# Designing a minibinder for ATP synthase subunit delta

The target is ATP synthase subunit delta from Chloroflexota.

Target sequence: MVKAQELSRKYATAVFSQALEKWFAALNSVQEKLATNPALFQELGDTSRSFEERKQALDAVLPDTSDQYVKNFFYLMLKEGNLDILPDVIAQLNWMAKGGPQVQVARVTTAIELSDSEKEQFRQKLRQKYGEGLEFQFNIDASIVGGVVVQVGDKIIDGSVATRLESMSNLLGVTS

Starting binder: SAEEEAEALLREHEEAIEAAIARAEARIRRLRAAGQGTPEGIERVRRDLRQEIHELLVQYMLKKIDREADNQ

Modelled complex:
């Protein structure tokens, strides 16, 4: 249970990384060639040349394995005169591939439904500890013996009573 | 020390829970001795106990969260 949220994040990151692999290869290759060839970069930005002339020059540095979507992206940047921001585009993609803004979710599980006042106490306490951007899920699981279990990311704070209190479970009327 | 405080906090709440259980058991015995140990009466005692333990454990967890200071 604790690891399910961490595992889902790892699988999601792997999917994004795989889907972007071809794009990163092309973007980095073109960036490297432009960074080491100022004359080419100046030629691509020279609006006294036709778009077709600049496109042909760009084609020479595109990876041979680039599909048409990758080529069209570079042609758009060329047409708009924005090849100078390519390093910033790559930085943004790397940041997005790492998950972008991290929205942490606090999962608060109790055997009995929390009152609105109790929920607000947990929200205030957990935001103070883990950040104001924290989102919340409040769950009821009658099968826990008693107590409160809080999960924030991969961290668990277990406030349940020790599991050796089977007589307490019977008295409380909890059945498995 | 922080470890001693954490152990004391847990022990305090376990003791409070055990005391609440003992009070509920005593109340059930009194109901039965007075001929009033109906299923409805016993269930009311159990419901009150569940609520009391719930409130204790909520307060324990709120204090325990404060104790998790070193993750910053």
């Amino acid at each position: 249970m604790v690891k399910a949220q961490e595992l889902s994040r790892k699988y999601a990151t792997a999917v994004f990384s795989q889907a972007l692999e071809k794009w990163f290869a092309a973007l980095n290759s073109v960036q490297e060639k432009l960074a080491t060839n100022p004359a080419l970069f100046q030629e691509l930005g020279d609006t006294s040349r036709s778009f077709e002339e600049r496109k042909q020059a760009l084609d020479a540095v595109l990876p041979d394995t680039s599909d048409q979507y990758v080529k069209n992206f570079f042609y758009l940047m060329l047409k708009e005169g924005n090849l100078d921001i390519l390093p910033d585009v790559i930085a943004q993609l790397n940041w997005m591939a790492k998950g972008g803004p991290q929205v942490q979710v606090a999962r608060v599980t109790t055997a009995i439904e929390l009152s609105d006042s109790e929920k607000e106490q947990f929200r205030q306490k957990l935001r103070q500890k883990y950040g104001e951007g924290l989102e919340f899920q409040f769950n009821i699981d009658a099968s826990i013996v008693g107590g409160v279990v809080v999960q924030v990311g991969d961290k668990i704070i277990d406030g349940s009573v020790a599991t050796r209190l089977e007589s307490m479970s019977n008295l409380l009327g909890v059945t498995s | 020390s922080a470890e001693e405080e954490a152990e004391a906090l847990l022990r305090e709440h376990e003791e409070a829970i055990e005391a609440a259980i003992a009070r509920a058991e005593a109340r059930i015995r009194r109901l039965r001795a007075a001929g009033q140990g109906t299923p409805e009466g016993i269930e009311r005692v159990r419901r009150d106990l569940r609520q009391e333990i719930h409130e204790l454990l909520v307060q324990y967890m709120l204090k325990k969260i404060d104790r998790e200071a070193d993750n910053q």

However plausible they look, all structures and binding effects here are computed predictions, not measurements.

## The middle of the binder's second helix

The first mutant changes glutamate 55 to histidine in the starting binder, our initial reference. Glu55 only grazes the target's Glu118. If this substitution is tested, it should come out level with the reference. His55 stays just as peripheral, which probably explains the tie, and it is not kept.

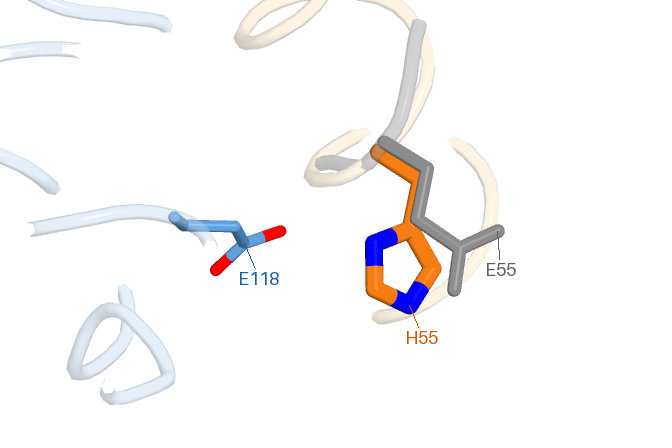
Glutamate 55 to histidine beside target Glu118, with the old side chain gray, the new one orange and the target blue. These views use one predicted model apiece and draw its polar contacts as dashes; only those that persist from model to model count as bonds in the text.

Next come leucine 57 to tyrosine, methionine 61 to valine and lysine 64 to phenylalanine. Leu57 covers target Gly146, Gly147 and Val161, Met61 reaches target Phe122, Val148, Val150 and Ile157, and Lys64 hydrogen-bonds to the target's Asp158 backbone. In this mutant, predicted recognition of the target about equals that of the reference, which stays. Tyr57 adds target Gly159, but Val61 keeps only Phe122 and Val148, and Phe64 loses the hydrogen bond. Gains and losses may cancel.

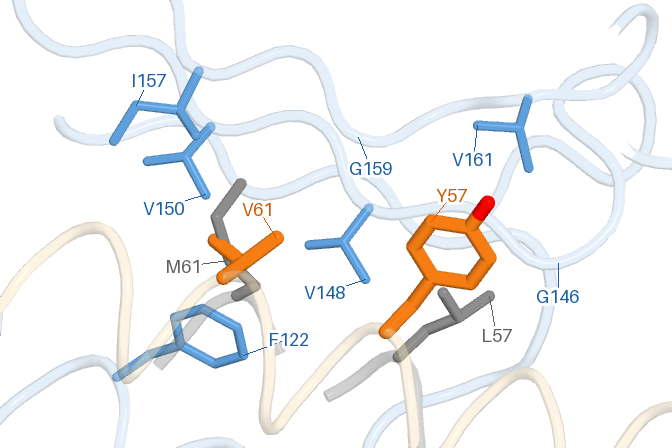
Leucine 57 to tyrosine and methionine 61 to valine, with target Phe122, Gly146, Val148 and Gly159.

Now take isoleucine 28 to lysine, arginine 46 to glutamine and leucine 57 to phenylalanine. Ile28 has no lasting contact, Arg46 brushes target Leu171, and Leu57 lies on the target's glycine pair. If you make these substitutions, predicted binding goes up, and this becomes the reference. Gln46 hydrogen-bonds to the backbone of target Leu171, a residue Lys28 just reaches. Phe57 covers target Gly146, Gly147 and Gly159. Glycines leave their backbone exposed, which may suit a flat ring, though the new hydrogen bond could matter as much.

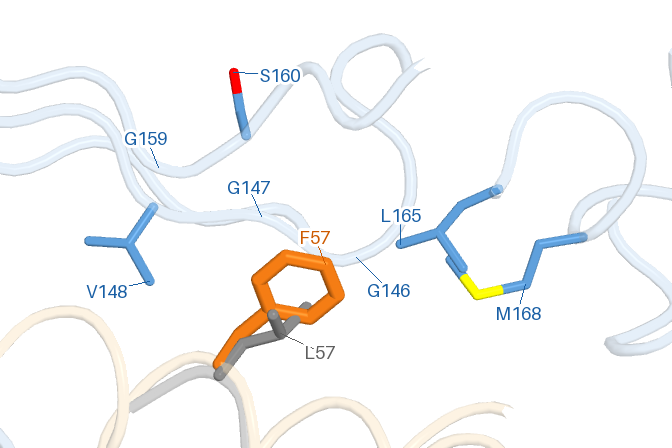
Leucine 57 to phenylalanine, with target Gly146, Gly147, Gly159 and Met168.

## The two target helices

On the binder's first helix, the next mutant changes glutamate 18 to aspartate, isoleucine 21 to leucine and glutamate 25 to lysine. Ile21 rests against target Met168 and Leu171, while the glutamates skim target Arg164 and Leu171, respectively. With these on the binder, predicted binding is up against the reference, so all three carry forward. Asp18 forms a salt bridge with target Arg164, Leu21 adds target Ser167, and Lys25 remains marginal. Binder Glu14 and Ile17 also pick up target Val161, suggesting that the whole helix sits better.

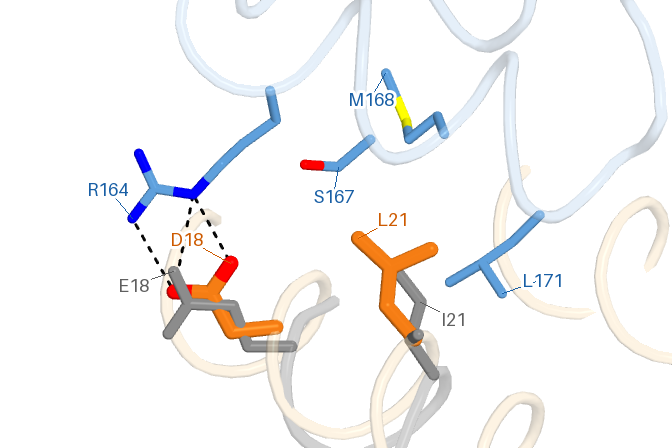
Isoleucine 21 to leucine and glutamate 18 to aspartate, with target Arg164, Ser167, Met168 and Leu171.

Consider glutamine 46 to isoleucine, histidine 54 to lysine and leucine 62 to aspartate. Gln46 touches target Leu172. His54 lies against target Ile112 and Leu114 and hydrogen-bonds to Glu118, while Leu62 meets target Gln121, Phe122 and Lys125. Predicted affinity is severely compromised. Lys54 and Asp62 form salt bridges with target Glu118 and Lys125, but give up Leu114, Gln121 and Phe122, and Ile46 has no stable partner. The new charge pairs apparently cannot repay the lost packing.

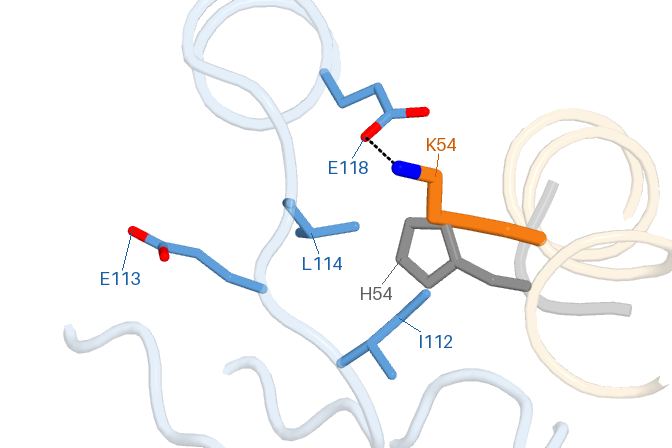
Histidine 54 to lysine, with target Ile112, Leu114 and Glu118.

Another mutant combines glutamate 14 to glutamine, valine 58 to alanine and isoleucine 65 to serine. Glu14 contacts target Val161 and Arg164, Val58 contacts target Glu118 and Phe122, and Ile65 sits against target Phe122, Lys125 and Leu126. Its modelled binding falls far short of the reference. No reliable bound arrangement emerges, so there are no new contacts to read. Shrinking two hydrophobic side chains around the target's Phe122 is a plausible cause.

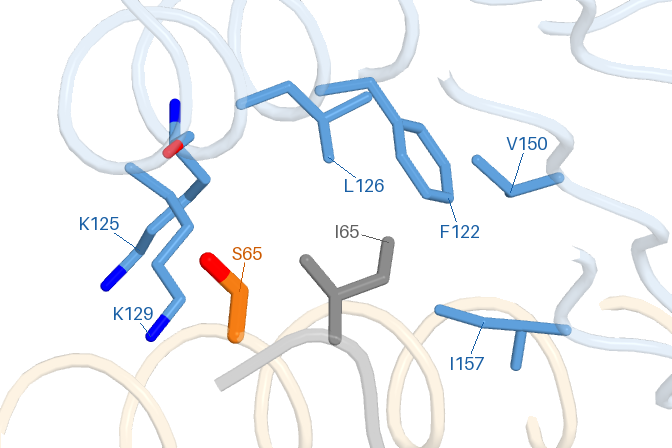
Isoleucine 65 to serine, with target Phe122, Lys125, Leu126 and Lys129.

Isoleucine 17 to leucine comes alone, at a position touching target Val161, Arg164 and Met168. If tested, it should come out ahead of the reference, and it is adopted. Leu17 keeps target Arg164 and Met168 but gains no partner, so the contacts don't explain the improvement. Leucine generally suits a helix better than a beta-branched residue does, which may contribute.

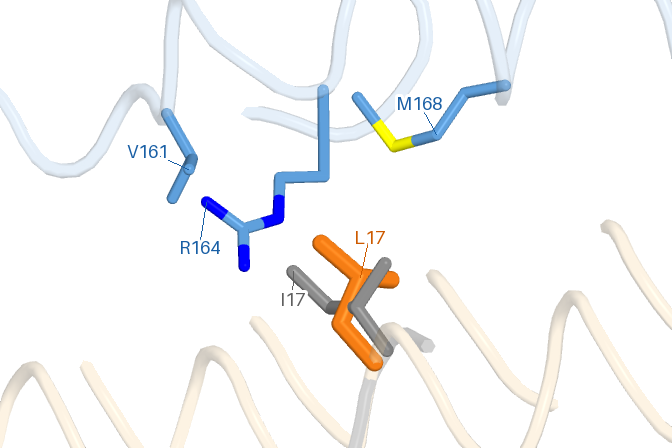
Isoleucine 17 to leucine, with target Val161, Arg164 and Met168.

## The target's glycine loop and its surroundings

Next are phenylalanine 57 to tyrosine, leucine 62 to phenylalanine and aspartate 70 to alanine. Phe57 now spans the target's glycines plus Ser160, Val161 and Met168. Leu62 sits by target Phe122, and Asp70 forms a salt bridge with target Lys129. In this mutant, predicted recognition is far poorer than in the reference. Tyr57 loses target Ser160 and Met168, Phe62 finds no new partner, and the salt bridge is gone. That loss, the added hydroxyl or crowding at position 62 could each be responsible.

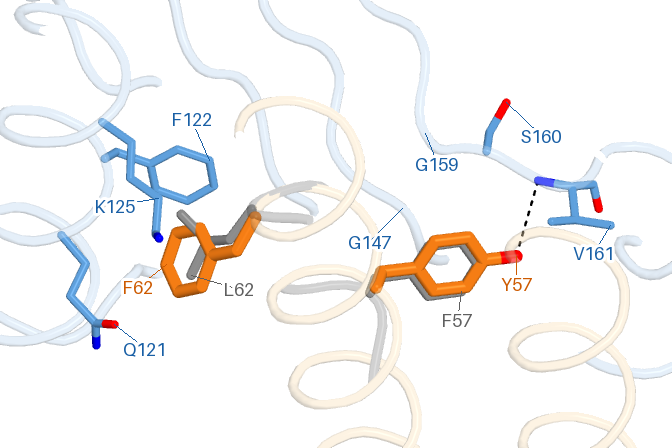
Phenylalanine 57 to tyrosine and leucine 62 to phenylalanine, with target Phe122, Lys125, Gly147 and Val161.

Now try glutamine 36 to glutamate, isoleucine 53 to leucine and phenylalanine 57 to glutamate. Gln36 is a loop residue without a regular partner, Ile53 touches target Gly146, Met168 and Leu172, and Phe57 has the broad footprint just described. If you make these substitutions, computed binding goes up, giving a new reference.

Glu57 covers less surface but hydrogen-bonds to the backbone of target Gly147. Leu53 keeps target Met168 and Leu172, and Glu36 stays out of contact. Binder Arg50 also gains target Ala111 and a hydrogen bond to the Val145 backbone. The loop's exposed backbone seems to reward polar partners, although no substitution is isolated here.

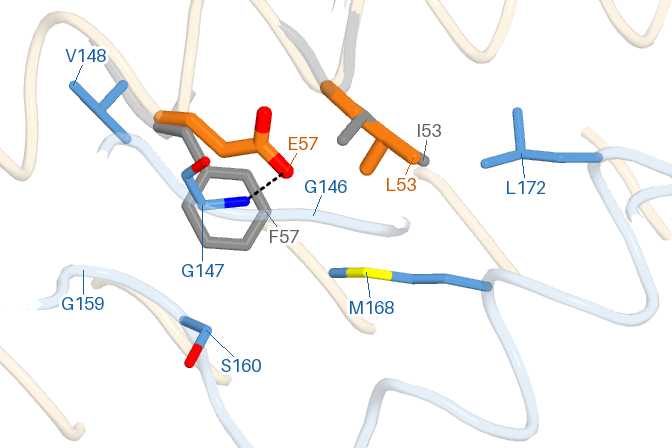
Phenylalanine 57 to glutamate and isoleucine 53 to leucine, with target Gly146, Gly147, Met168 and Leu172.

The following mutant has lysine 28 to leucine, glutamate 57 to phenylalanine and alanine 69 to isoleucine. Lys28 and Glu57 hydrogen-bond to the target backbone at Leu171 and Gly147, and Ala69 grazes target Lys129 and Lys155. With these on the binder, predicted binding is down against the reference. Phe57 reaches target Met168, but both hydrogen bonds disappear, as does the one from Arg50 to target Val145. Binder Gln46 takes over the bond to Leu171, which is apparently too little compensation.

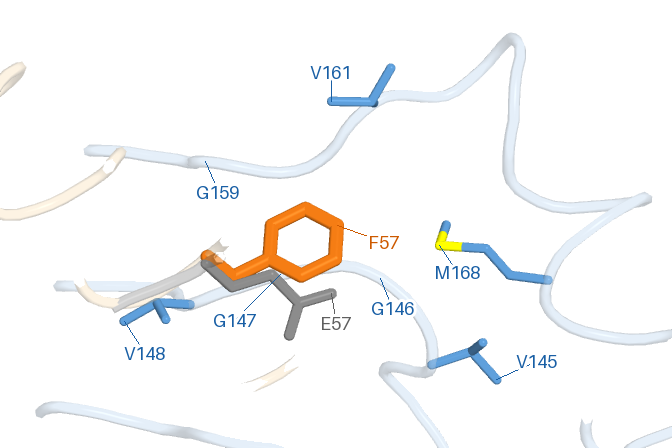
Glutamate 57 to phenylalanine, with target Val145, Gly146, Gly147 and Met168.

## Along both binder helices

Then come leucine 10 to valine, leucine 21 to methionine and aspartate 66 to methionine. Leu10 brushes target Val161, and Leu21 rests on target Met168 and Leu171. Asp66 has a salt bridge with target Lys125 and a backbone hydrogen bond to Lys129. Expected affinity is compromised. Met21 adds target Arg164 and Ser167, and Met66 adds target Gln128, but both polar links go. Val10 makes no lasting contact, and Leu17 loses target Met168. Extra contact from flexible methionines probably doesn't replace those specific interactions.

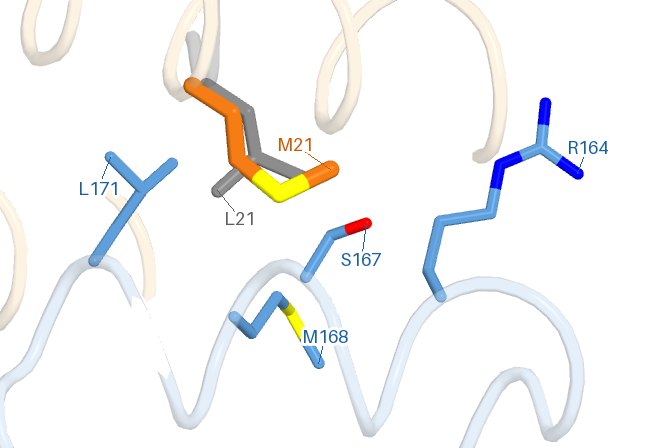
Leucine 21 to methionine, with target Arg164, Ser167, Met168 and Leu171.

Tyrosine 60 to asparagine, made alone, replaces a ring lying on target Gly159. This mutant's predicted binding underperforms the reference by a wide margin. Asn60 has no stable contact, and although Lys64 gains a hydrogen bond to the target's Asp158 backbone, binder Glu14 loses target Val161 and its salt bridge with Arg164. The ring may act as a brace that helps position both helices.

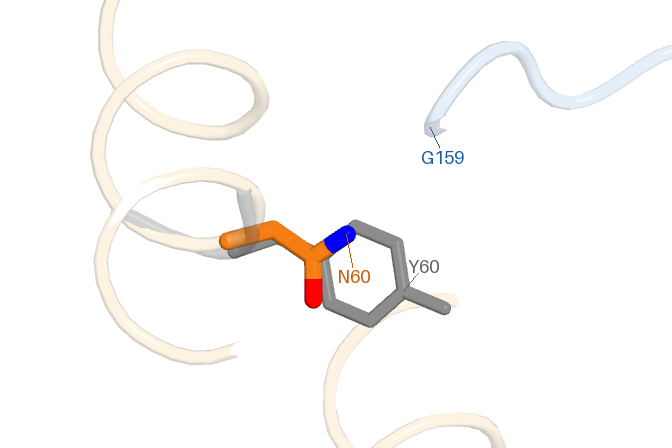
Tyrosine 60 to asparagine near target Gly159, with the old binder laid onto the new pose.

Now take leucine 17 to valine, leucine 62 to lysine and isoleucine 65 to methionine. Leu17 touches target Val161 and Met168, while Leu62 and Ile65 share target Phe122 and Lys125. If tested, this mutant should come out far behind the reference. The prediction cannot place it with any certainty, so the reasons are guesses: Lys62 would put a positive charge beside target Lys125, and Val17 is short and beta-branched.

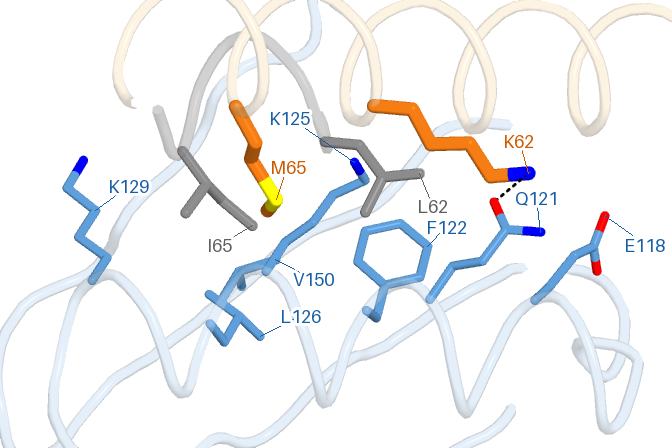
Isoleucine 65 to methionine and leucine 62 to lysine, with target Gln121, Phe122, Lys125 and Leu126.

Another combination is histidine 54 to leucine, glutamate 57 to asparagine and alanine 69 to tryptophan. His54 and Glu57 hydrogen-bond to target Glu118 and Gly147, respectively, and Ala69 only skims the target. In this mutant, modelled recognition is much poorer than in the reference. Leu54 meets target Thr110, Ile112 and Leu114 but loses Glu118. Asn57 bonds to the target's Gly146 backbone instead, Trp69 leans on target Lys129, and Arg50 lets go of target Ala111 and Val145. New hydrogen bonds appear elsewhere, but the original network seems to be worth more.

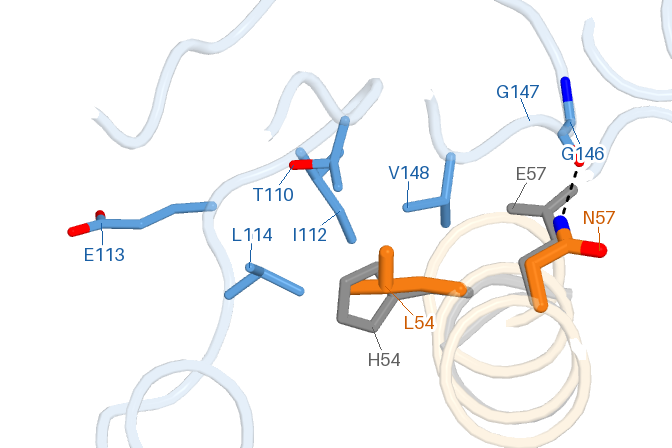
Histidine 54 to leucine and glutamate 57 to asparagine, with target Ile112, Leu114, Gly146 and Gly147.

Consider lysine 25 to tyrosine, glutamate 57 to serine and tyrosine 60 to leucine. The old residues contact the target's Leu171, glycine pair and Gly159, respectively. If you make these substitutions, predicted binding drops sharply. Ser57 preserves the hydrogen bond to target Gly147, but neither Tyr25 nor Leu60 holds a contact, and the first helix's contacts shift. Given the asparagine result at position 60, losing that ring is a likely contributor.

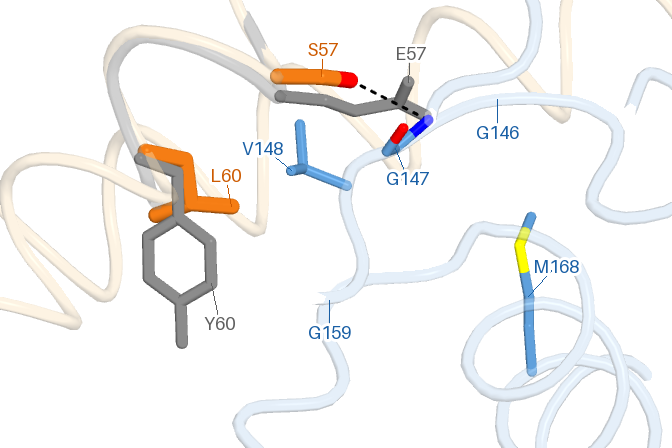
Glutamate 57 to serine and tyrosine 60 to leucine, with target Gly146, Gly147 and Gly159.

Next are leucine 53 to glycine, valine 58 to histidine and alanine 69 to glutamine. Leu53 sits on target Met168 and Leu172, Val58 on target Glu118 and Phe122, and Ala69 at the rim. This mutant's computed binding badly underperforms the reference, and no trustworthy complex is predicted. Glycine probably leaves a cavity and loosens the helix, while histidine may be too large and polar for valine's place.

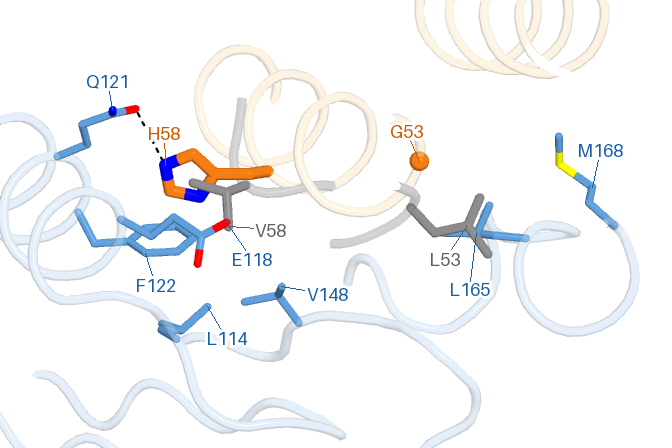
Valine 58 to histidine and leucine 53 to glycine, with target Glu118, Phe122 and Met168.

## The whole interface

The best design overall is the reference that introduces Glu36, Leu53 and Glu57. It also carries Leu17, Asp18, Leu21, Lys25, Lys28 and Gln46. It is predicted to bind far better than the start, with a confidently modelled interface.

Final binder: SAEEEAEALLREHEEALDAALARAKARKRRLRAAGEGTPEGIERVQRDLRQELHELEVQYMLKKIDREADNQ

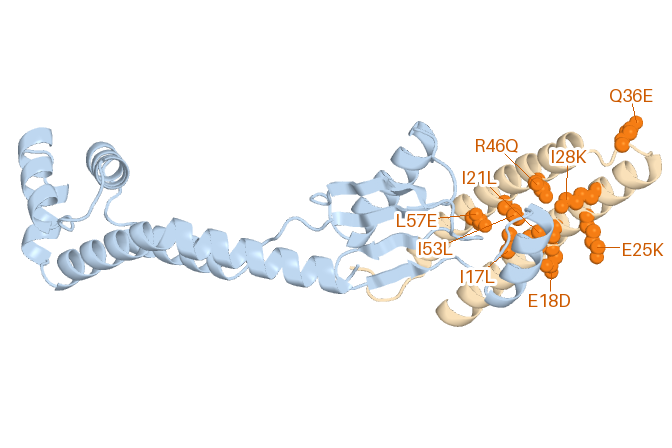
The final complex, with the target pale blue, the binder pale orange and side chains that differ from the start as orange spheres.

The predictions favor a binder that covers two hydrophobic patches with aliphatic side chains. Binder Leu17, Leu21, Leu49 and Leu53 surround target Met168, Leu171 and Leu172, while binder Val58, Met61, Leu62 and Ile65 surround target Phe122. Single substitutions give the clearest evidence, favoring leucine over isoleucine at position 17 and tyrosine over asparagine at 60, with position 55 indifferent between glutamate and histidine.

Around those patches, the predictions favor well-placed polar groups. Binder Glu57 and Arg50 bond to the backbone of the target's glycine loop, and Lys28 to that of target Leu171. Binder His54 pairs with target Glu118, binder Glu14 and Asp18 with target Arg164, and binder Asp66 and Glu68 with target Lys125 and Lys155.

They argue against removing the ring at binder position 60. With less certainty, because these substitutions come in groups, they also disfavor charge or extra bulk at 62, very small or polar residues at 53, 58 and 65, and trading the polar links at 54, 57 and 66 for hydrophobic contact.